The target was an HTH asnC-type domain-containing protein from Bacteroidota, possibly represented by a single domain. Its binding site combined a largely hydrophobic helical face with neighbouring strands and loops rich in polar residues. The binder was an antibody Fv, numbered here sequentially along each chain. All structures and outcomes were computed, and none was measured.

Target sequence: MDDFDKKILDFLQKNAKLTAKEMSSKLALSQTPIYERIKKLEKMGVIKDYVALLDGEVINKGFIVFMNITIKEQNHTSRKKIIDSLSKIKEISELYNTSGSYDFLAKVRFANVKEYREFLVNQITVLDNISDIDSQIVLEEIKYSTCIQL

Starting design: VH: QVQLQESGPGLVKPSETLSLTCTVSGGSVSSDGSIWGWIRQPPGKGLEWIGSINSRRRTKYNPSLKSRVTISVDTSKNQFSLKMNSMTAADTAVYYCARHDPRISIGGRSLFGDAFSYWGQGTLVTVSS VL: QSALTQPPSVSGAPGQRVAISCTGSSANVGELFFVHWYQQLPRTAPKLLIYGDDKRPSGVPDRFSGSQSGTSASLVITGLQPEDEADYFCQSTDLIQSAWVFGTGTKVTVL

Structure prediction before any mutation:
């Protein structure tokens, strides 16, 4: 991955609707080499997806919770099972296996506290291997970015 | 089944440190999913949560008391403890230790803000010269 | 400062129905999380009566029931009995302060 690839990736990370023509003028490359580089980056898996970012407040999903999850059984089989179960939950938009005092960190979005309570009761309590859940409520989303510095 | 017993001094001088211990019997202080708490009640008044510690030793403290409170666990003695610095007359209260049992919770899991299902009998701590 | 307000007292005759409200403080606590209720008989430790808004631990009579509307919770005692004379406290969570909070307490008097 050379400097031109990095610049193309940086442009796309900020505006995925940017055309090869628009990047051509910014990079001093013709459109065909830019298009070919993008296709190569997609085929290599460097560019995974193109998605819209939504404003959660506007769509009444502004109540954000980070769930710190502790599990009972730490063996490989039990961990795999709970990971598979948590991965299927649509309301969980991010799920991480973390070091430290918790086993997993999950991010969820709801309209309000009532929806979050209902989610905990209906979706989480049915899971066998969860020992403890500690909820951290987001008071203000100061910065959210999908950009990776290159 | 699980029993909790507070122990410590009944009298503390102003500005000194309160040190209380809760002895757990009929169960383990290390029980997975359990939360161990300290709550106080000034005479004739309501309940005030002081702080809690979970089975992974994560602590949470009442923000109004946080600067002067420490909660710890001693697994070898099956105990958990409260230290509260800089005591004043306003700290005179009955001090309770309590347990959240994960089997008596929303969905059988420990949640932040869960109920305290077992309580000790309480110990009166008077702050006086 | 308590974030949960309860009436100071309620009373009823034996066999009657009484209700105790528990309301989040207007300034800092809006919607309630899960609400729990404790009964405290004179000179005793609190005893868990209702957890998770509406669930009874084993040994608590079904004349005790709880409910929640989002900003307010209620404990209802039907068929009031002399032994129900006690102080009752709600408890919930201040999600902003990450704190367990107790209500101001309600004395139930049986006439």
């Amino acid at each position: 991955m050379d400097d031109f690839d990095k610049k193309i990736l940086d442009f796309l990370q900020k505006n995925a609707k940017l055309t090869a023509k628009e990047m051509s003028s910014k990079l001093a490359l013709s459109q065909t080499p830019i298009y070919e580089r993008i296709k190569k980056l997609e085929k290599m898996g460097v560019i995974k997806d193109y998605v819209a970012l939504l404003d959660g407040e506007v769509i009444n999903k502004g109540f954000i919770v980070f769930m710190n999850i502790t599990i009972k059984e730490q063996n490989h089989t039990s961990r795999k099972k709970i990971i598979d179960s948590l991965s299927k939950i649509k309301e969980i938009s991010e799920l991480y296996n973390t070091s430290g005092s918790y086993d997993f960190l999950a991010k969820v979005r709801f309209a309000n506290v009532k929806e979050y309570r209902e989610f905990l009761v209906n979706q989480i309590t049915v899971l066998d291997n969860i020992s403890d859940i500690d909820s951290q409520i987001v008071l203000e989303e100061i910065k959210y970015s999908t950009c990776i510095q290159l | 089944q699980v029993q909790l017993q507070e122990s410590g001094p009944g009298l503390v001088k102003p500005s000194e440190t309160l040190s209380l211990t809760c002895t757990v019997s009929g169960g383990s202080v290390s029980s997975d999913g359990s939360i161990w708490g300290w709550i106080r009640q000034p005479p004739g008044k309501g309940l005030e949560w002081i702080g809690s510690i979970n089975s992974r030793r994560r602590t949470k403290y009442n923000p109004s008391l946080k600067s002067r409170v420490t909660i710890s666990v001693d697994t070898s003695k099956n105990q958990f403890s409260l230290k509260m610095n800089s005591m004043t007359a306003a700290d005179t209260a009955v001090y309770y230790c309590a347990r959240h049992d994960p089997r008596i919770s929303i969905g059988g899991r420990s949640l932040f803000g869960d109920a305290f299902s077992y309580w000790g009998q309480g110990t009166l701590v008077t702050v006086s010269s | 400062q308590s974030a949960l307000t309860q009436p100071p007292s309620v009373s009823g005759a034996p066999g009657q129905r009484v209700a105790i409200s528990c309301t989040g403080s207007s300034a800092n606590v809006g919607e309630l999380f899960f609400v729990h209720w404790y009964q405290q008989l004179p000179r005793t430790a609190p005893k868990l009566l209702i957890y998770g808004d509406d669930k009874r631990p084993s040994g608590v009579p079904d004349r005790f029931s709880g409910s929640q509307s989002g900003t307010s919770a209620s404990l209802v005692i039907t068929g009031l009995q002399p032994e129900d004379e006690a102080d009752y406290f709600c408890q919930s969570t201040d999600l902003i302060q990450s704190a367990w909070v107790f209500g101001t307490g309600t004395k139930v008097t049986v006439l």

Initially, light-chain F33 and F34 lay against the target helix spanning V113 to V121, while light-chain L95 and I96 reached target I137 and L139. Heavy-chain R56 and K60 formed salt bridges with target D103 and D134, and CDR-H3 hydrogen-bonded to the backbone of target I133.

Heavy-chain D32->S/F112->L left predicted affinity essentially unchanged. Heavy-chain position 32 lost its hydrogen bond to target S131. The leucine rested on target I133, without the phenylalanine's backbone hydrogen bond there or its contact with D134. As the pose shifted, light-chain gains at target R117 and L120 may have offset these and other heavy-chain losses. The starting design remained the current lead.

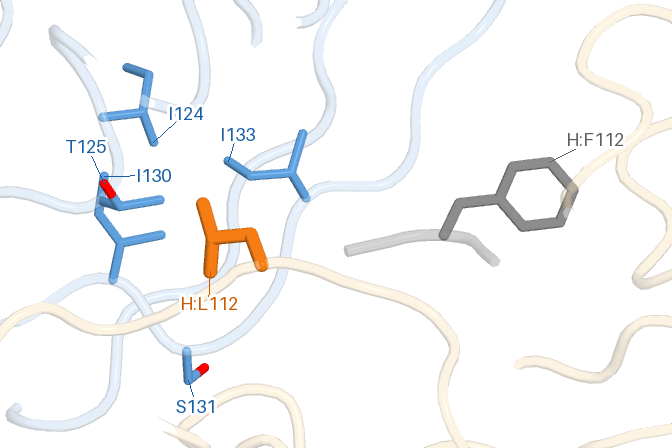
Heavy-chain F112->L near target I124, I130 and I133, with the old binder laid onto the new pose, the old side chain gray, the new one orange and target residues blue. Each close-up shows one of several predicted models, with close polar atoms joined by dashes; only those that persist from model to model count as bonds in the text.

Heavy-chain G33->A with light-chain F33->E/D53->E came out far behind in the prediction, with no reliable binding geometry. Light-chain F33 had packed against target V113, Y116, R117 and L120, a mostly nonpolar surface that probably suited a carboxylate poorly. The longer acid at light-chain 53 might also have disturbed its salt bridge with target R117. Heavy-chain G33 had only grazed target S131.

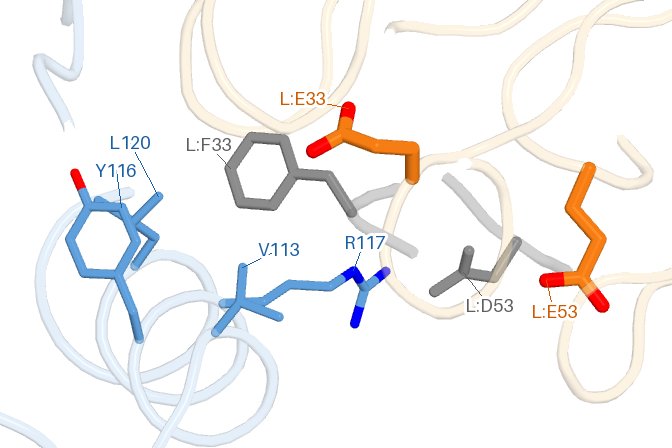
Light-chain F33->E/D53->E beside target V113, Y116, R117 and L120.

The modelled interface also deteriorated sharply with heavy-chain N54->S and light-chain F33->P, and the Fv could not be placed with confidence. Heavy-chain N54 had made only marginal contact with target D132. The proline was the likelier cause, since it removed the aromatic ring from the helix and would constrain the CDR-L1 backbone.

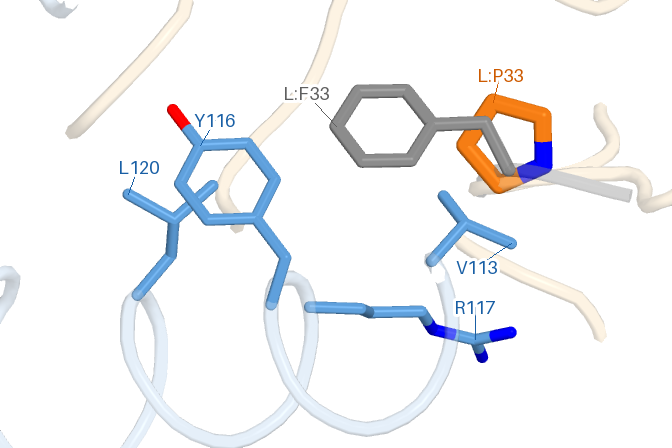
Light-chain F33->P beside target V113, Y116, R117 and L120.

Predicted affinity was higher with heavy-chain H100->R/P102->G, which became the current lead. Neither original CDR-H3 residue had touched the target consistently, but the long, positively charged arginine formed a salt bridge with target D132. The glycine made no stable contact, although it may have loosened the loop. The pose shifted, seating heavy-chain F112 against target I124, I130 and I133, while heavy-chain R109 and L111 each lost an interaction. The two substitutions' contributions could not be separated.

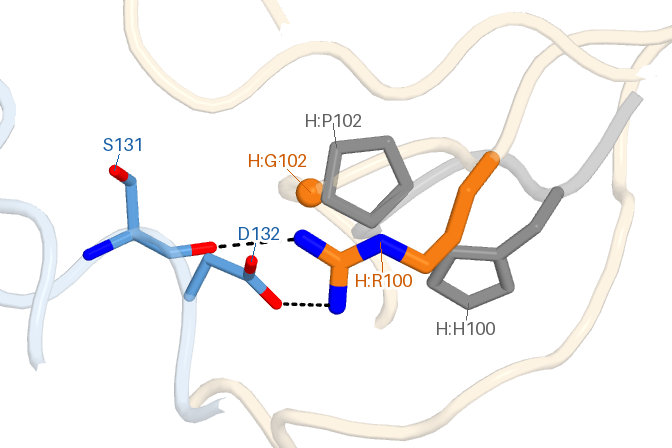
Heavy-chain H100->R/P102->G with target S131 and D132.

Heavy-chain R58->K/R100->N with light-chain L95->D was much less likely to bind, by the model, and yielded no dependable pose. Heavy-chain R58 had lain against target S101 and Y102, hydrogen-bonding to the latter, and lysine lacked its flat guanidinium group. Asparagine could not keep the salt bridge with target D132, and aspartate put a charge where leucine had met target V113 and I137. Any of these changes could have contributed.

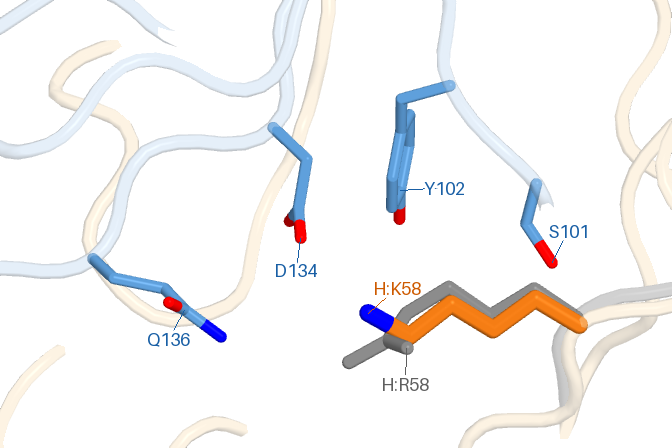
Heavy-chain R58->K near target S101, Y102 and D134, with the variant laid onto the earlier design's pose.

Heavy-chain F112->L with light-chain S98->Q was predicted to be tolerated, without displacing the current lead. Leucine kept the contacts with target I124, I130 and I133 and lost only T125, suggesting that this patch did not require an aromatic ring. The glutamine added a hydrogen bond to the backbone of target S135, where serine had made no lasting contact, but the pair brought no net gain.

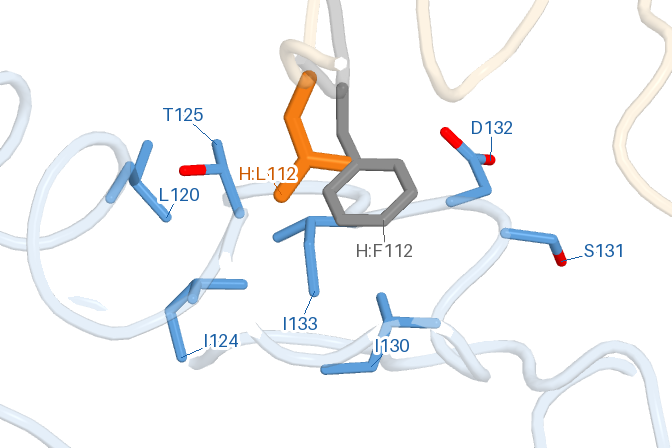
Heavy-chain F112->L among target I124, T125, I130 and I133.

Light-chain E31->Q/L32->Y gave lower predicted affinity. The glutamate had hydrogen-bonded to the backbone of target V113 and K114, whereas glutamine merely packed against V113. A negative charge plausibly suited the exposed backbone amides at the start of this helix better than a neutral group. Light-chain position 32 remained peripheral with either side chain. Contacts were also lost between light-chain L95 and target V113, and between heavy-chain D32 and target K72.

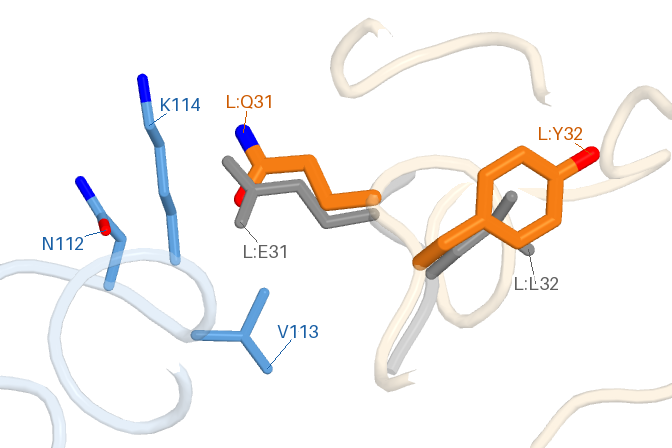
Light-chain E31->Q/L32->Y near target N112, V113 and K114.

Heavy-chain R100->K with light-chain F33->Q was predicted to be severely damaging, leaving the binding mode unresolved. Lysine retained the charge but might not have reproduced arginine's pairing with target D132. Glutamine offered a polar amide in place of the ring that had covered target Y116, R117 and L120.

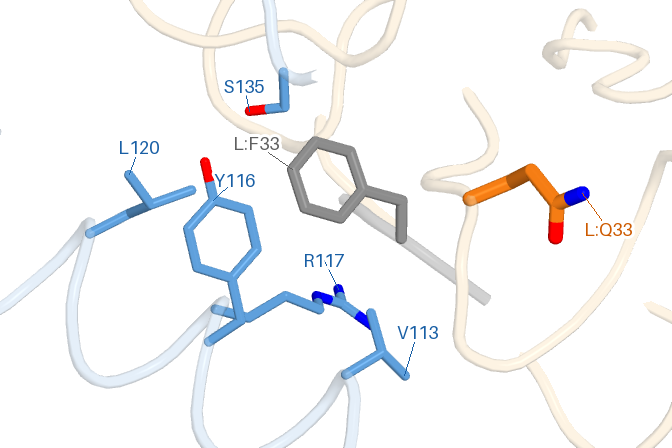
Light-chain F33->Q facing target Y116, R117 and L120.

Predicted affinity fell steeply for heavy-chain I35->S/S105->F with light-chain S98->K, and no credible pose emerged. The earlier contacts did not explain this, as heavy-chain I35 had only brushed target D132 and neither serine had engaged the target steadily. Crowding by the larger side chains was one possibility.

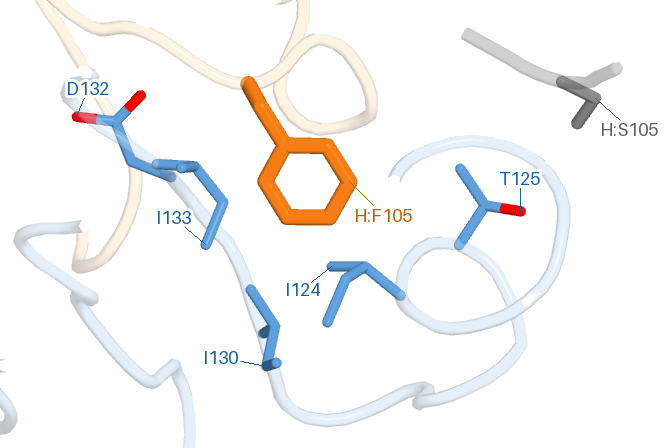
Heavy-chain S105->F near target I124, I130 and I133, with the variant laid onto the earlier design's pose.

Heavy-chain F112->Y with light-chain F33->W/F34->L fell far behind in the prediction and had no well-defined placement. Tyrosine added a hydroxyl to a ring that had sat among target I124, T125, I130 and I133. Tryptophan enlarged the group facing target Y116, R117 and L120, and leucine shrank the one facing R117, L120 and V121. All three remained largely hydrophobic, so shape probably mattered as well.

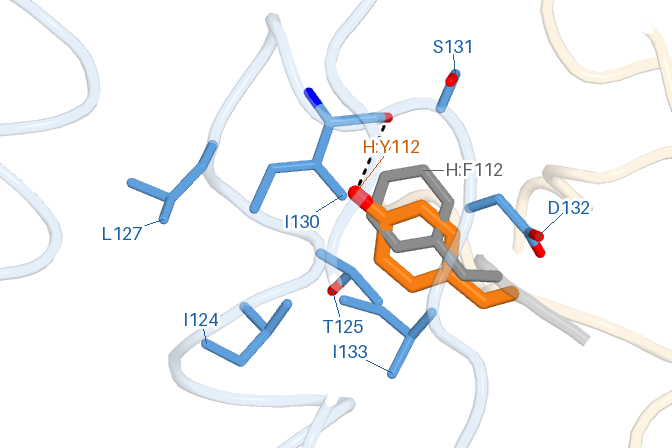
Heavy-chain F112->Y among target I124, T125, I130 and I133.

With heavy-chain S110->F and light-chain F33->N/D53->R, the modelled interface deteriorated greatly and the pose became uncertain. Arginine replaced the acidic partner of target R117 with a like charge, which would be expected to repel it. Asparagine removed the aromatic packing on the helix, and phenylalanine added bulk where serine had scarcely reached target T125.

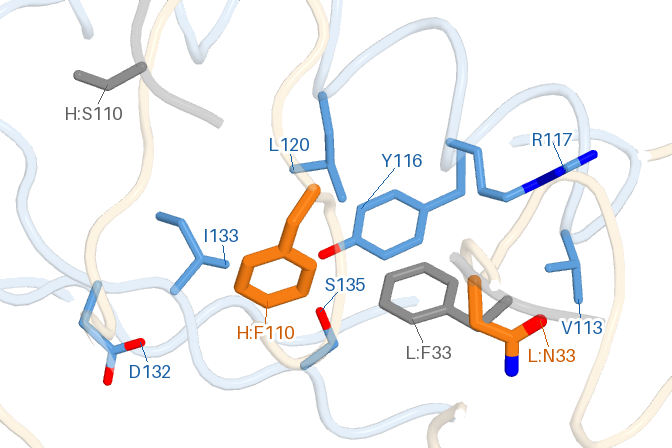
Light-chain F33->N and heavy-chain S110->F with target Y116, R117, L120 and I133, the variant laid onto the earlier design's pose.

Heavy-chain D32->S/I35->S/F112->L came out ahead in the prediction and became the current lead. Heavy-chain D32 had rested against target K72, whereas the smaller serine hydrogen-bonded to target S131 and the backbone of I71. Heavy-chain position 35 lost its slight contact with target D132, and the leucine packed against target I124, T125 and I130, giving up I133. Heavy-chain R103 also gained a backbone-to-backbone hydrogen bond with target S131. Because D32->S/F112->L had been neutral in the starting design, the gain presumably depended on I35->S, the earlier CDR-H3 substitutions, or both.

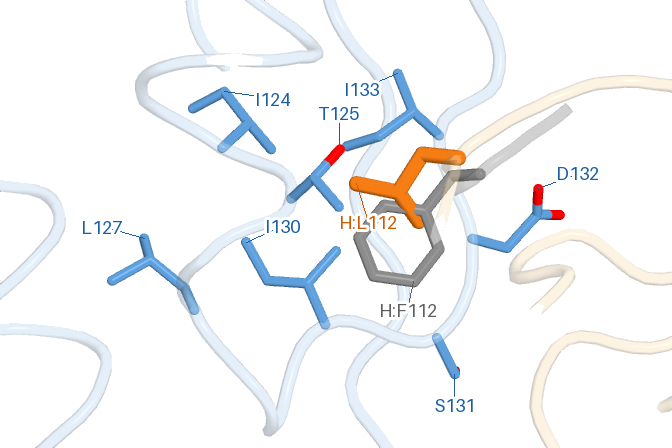
Heavy-chain F112->L beside target I124, T125, I130 and I133.

Light-chain D54->S/P57->L made no appreciable difference to predicted affinity and was not kept. Neither CDR-L2 position contacted the target consistently, before or after. Elsewhere, heavy-chain R56 gained a hydrogen bond to the backbone of target Y102, while heavy-chain R103 lost its backbone bond with target S131.

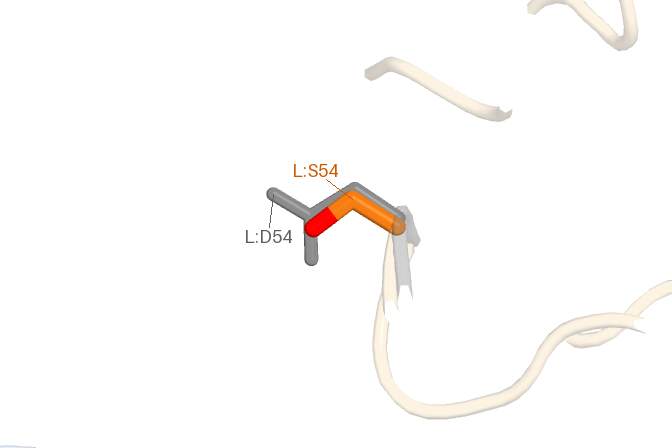
Light-chain D54->S, with no target residue close enough to be drawn.

Heavy-chain N54->L/R100->H with light-chain F34->K was far less likely to bind, by the model, which found no convincing pose. The shorter, mostly neutral histidine probably forfeited the salt bridge with target D132, although the starting design had accommodated it. Lysine brought a positive charge to where phenylalanine had packed against target R117, L120 and V121, a likely mismatch. Heavy-chain N54 had only skimmed target S101 and Y102.

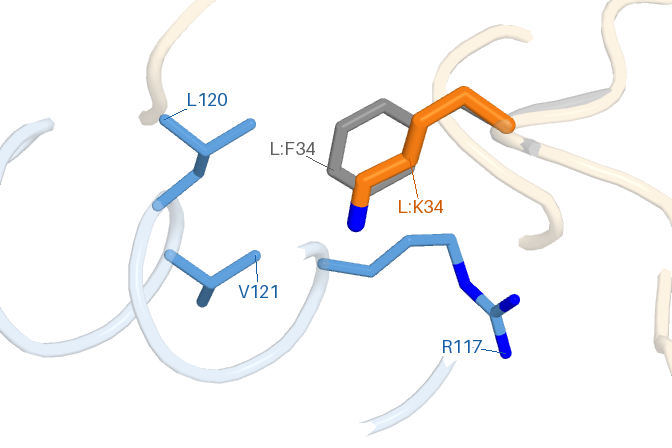
Light-chain F34->K beside target R117, L120 and V121, with the variant laid onto the earlier design's pose.

The best design overall carried heavy-chain D32->S/I35->S/H100->R/P102->G/F112->L and an unchanged light chain. It came out far ahead of the starting design in the prediction, with moderate confidence in the modelled interface.

Final design: VH: QVQLQESGPGLVKPSETLSLTCTVSGGSVSSSGSSWGWIRQPPGKGLEWIGSINSRRRTKYNPSLKSRVTISVDTSKNQFSLKMNSMTAADTAVYYCARRDGRISIGGRSLLGDAFSYWGQGTLVTVSS VL: QSALTQPPSVSGAPGQRVAISCTGSSANVGELFFVHWYQQLPRTAPKLLIYGDDKRPSGVPDRFSGSQSGTSASLVITGLQPEDEADYFCQSTDLIQSAWVFGTGTKVTVL

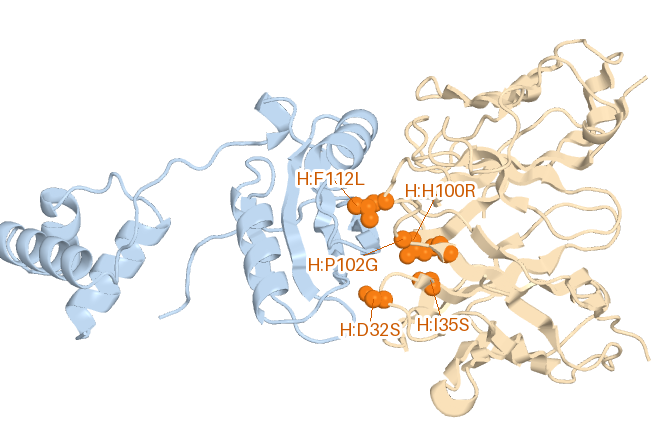
The final complex, with the target pale blue, the binder pale orange and side chains that differ from the start as orange spheres.

Overall, the predictions favored phenylalanines at light-chain 33 and 34 against target Y116, R117, L120 and V121, glutamate at light-chain 31 near the start of that helix, and aliphatic residues at light-chain 95 and 96 over target V113, I137 and L139. The patch around target I124 and I130 accepted phenylalanine or leucine at heavy-chain 112. On the polar side, heavy-chain R56, R100 and K60 paired with target D103, D132 and D134, and heavy-chain R58 engaged target Y102. Heavy-chain R103 and a small hydroxyl side chain at heavy-chain 32 supplied hydrogen bonds around target S131.

The predictions argued against replacing either light-chain phenylalanine, giving up heavy-chain R100, removing the charge at light-chain 31, putting an acid at light-chain 95, or placing positive charge near target R117. Each of these changes was tested only alongside others, so its individual cost remained an inference.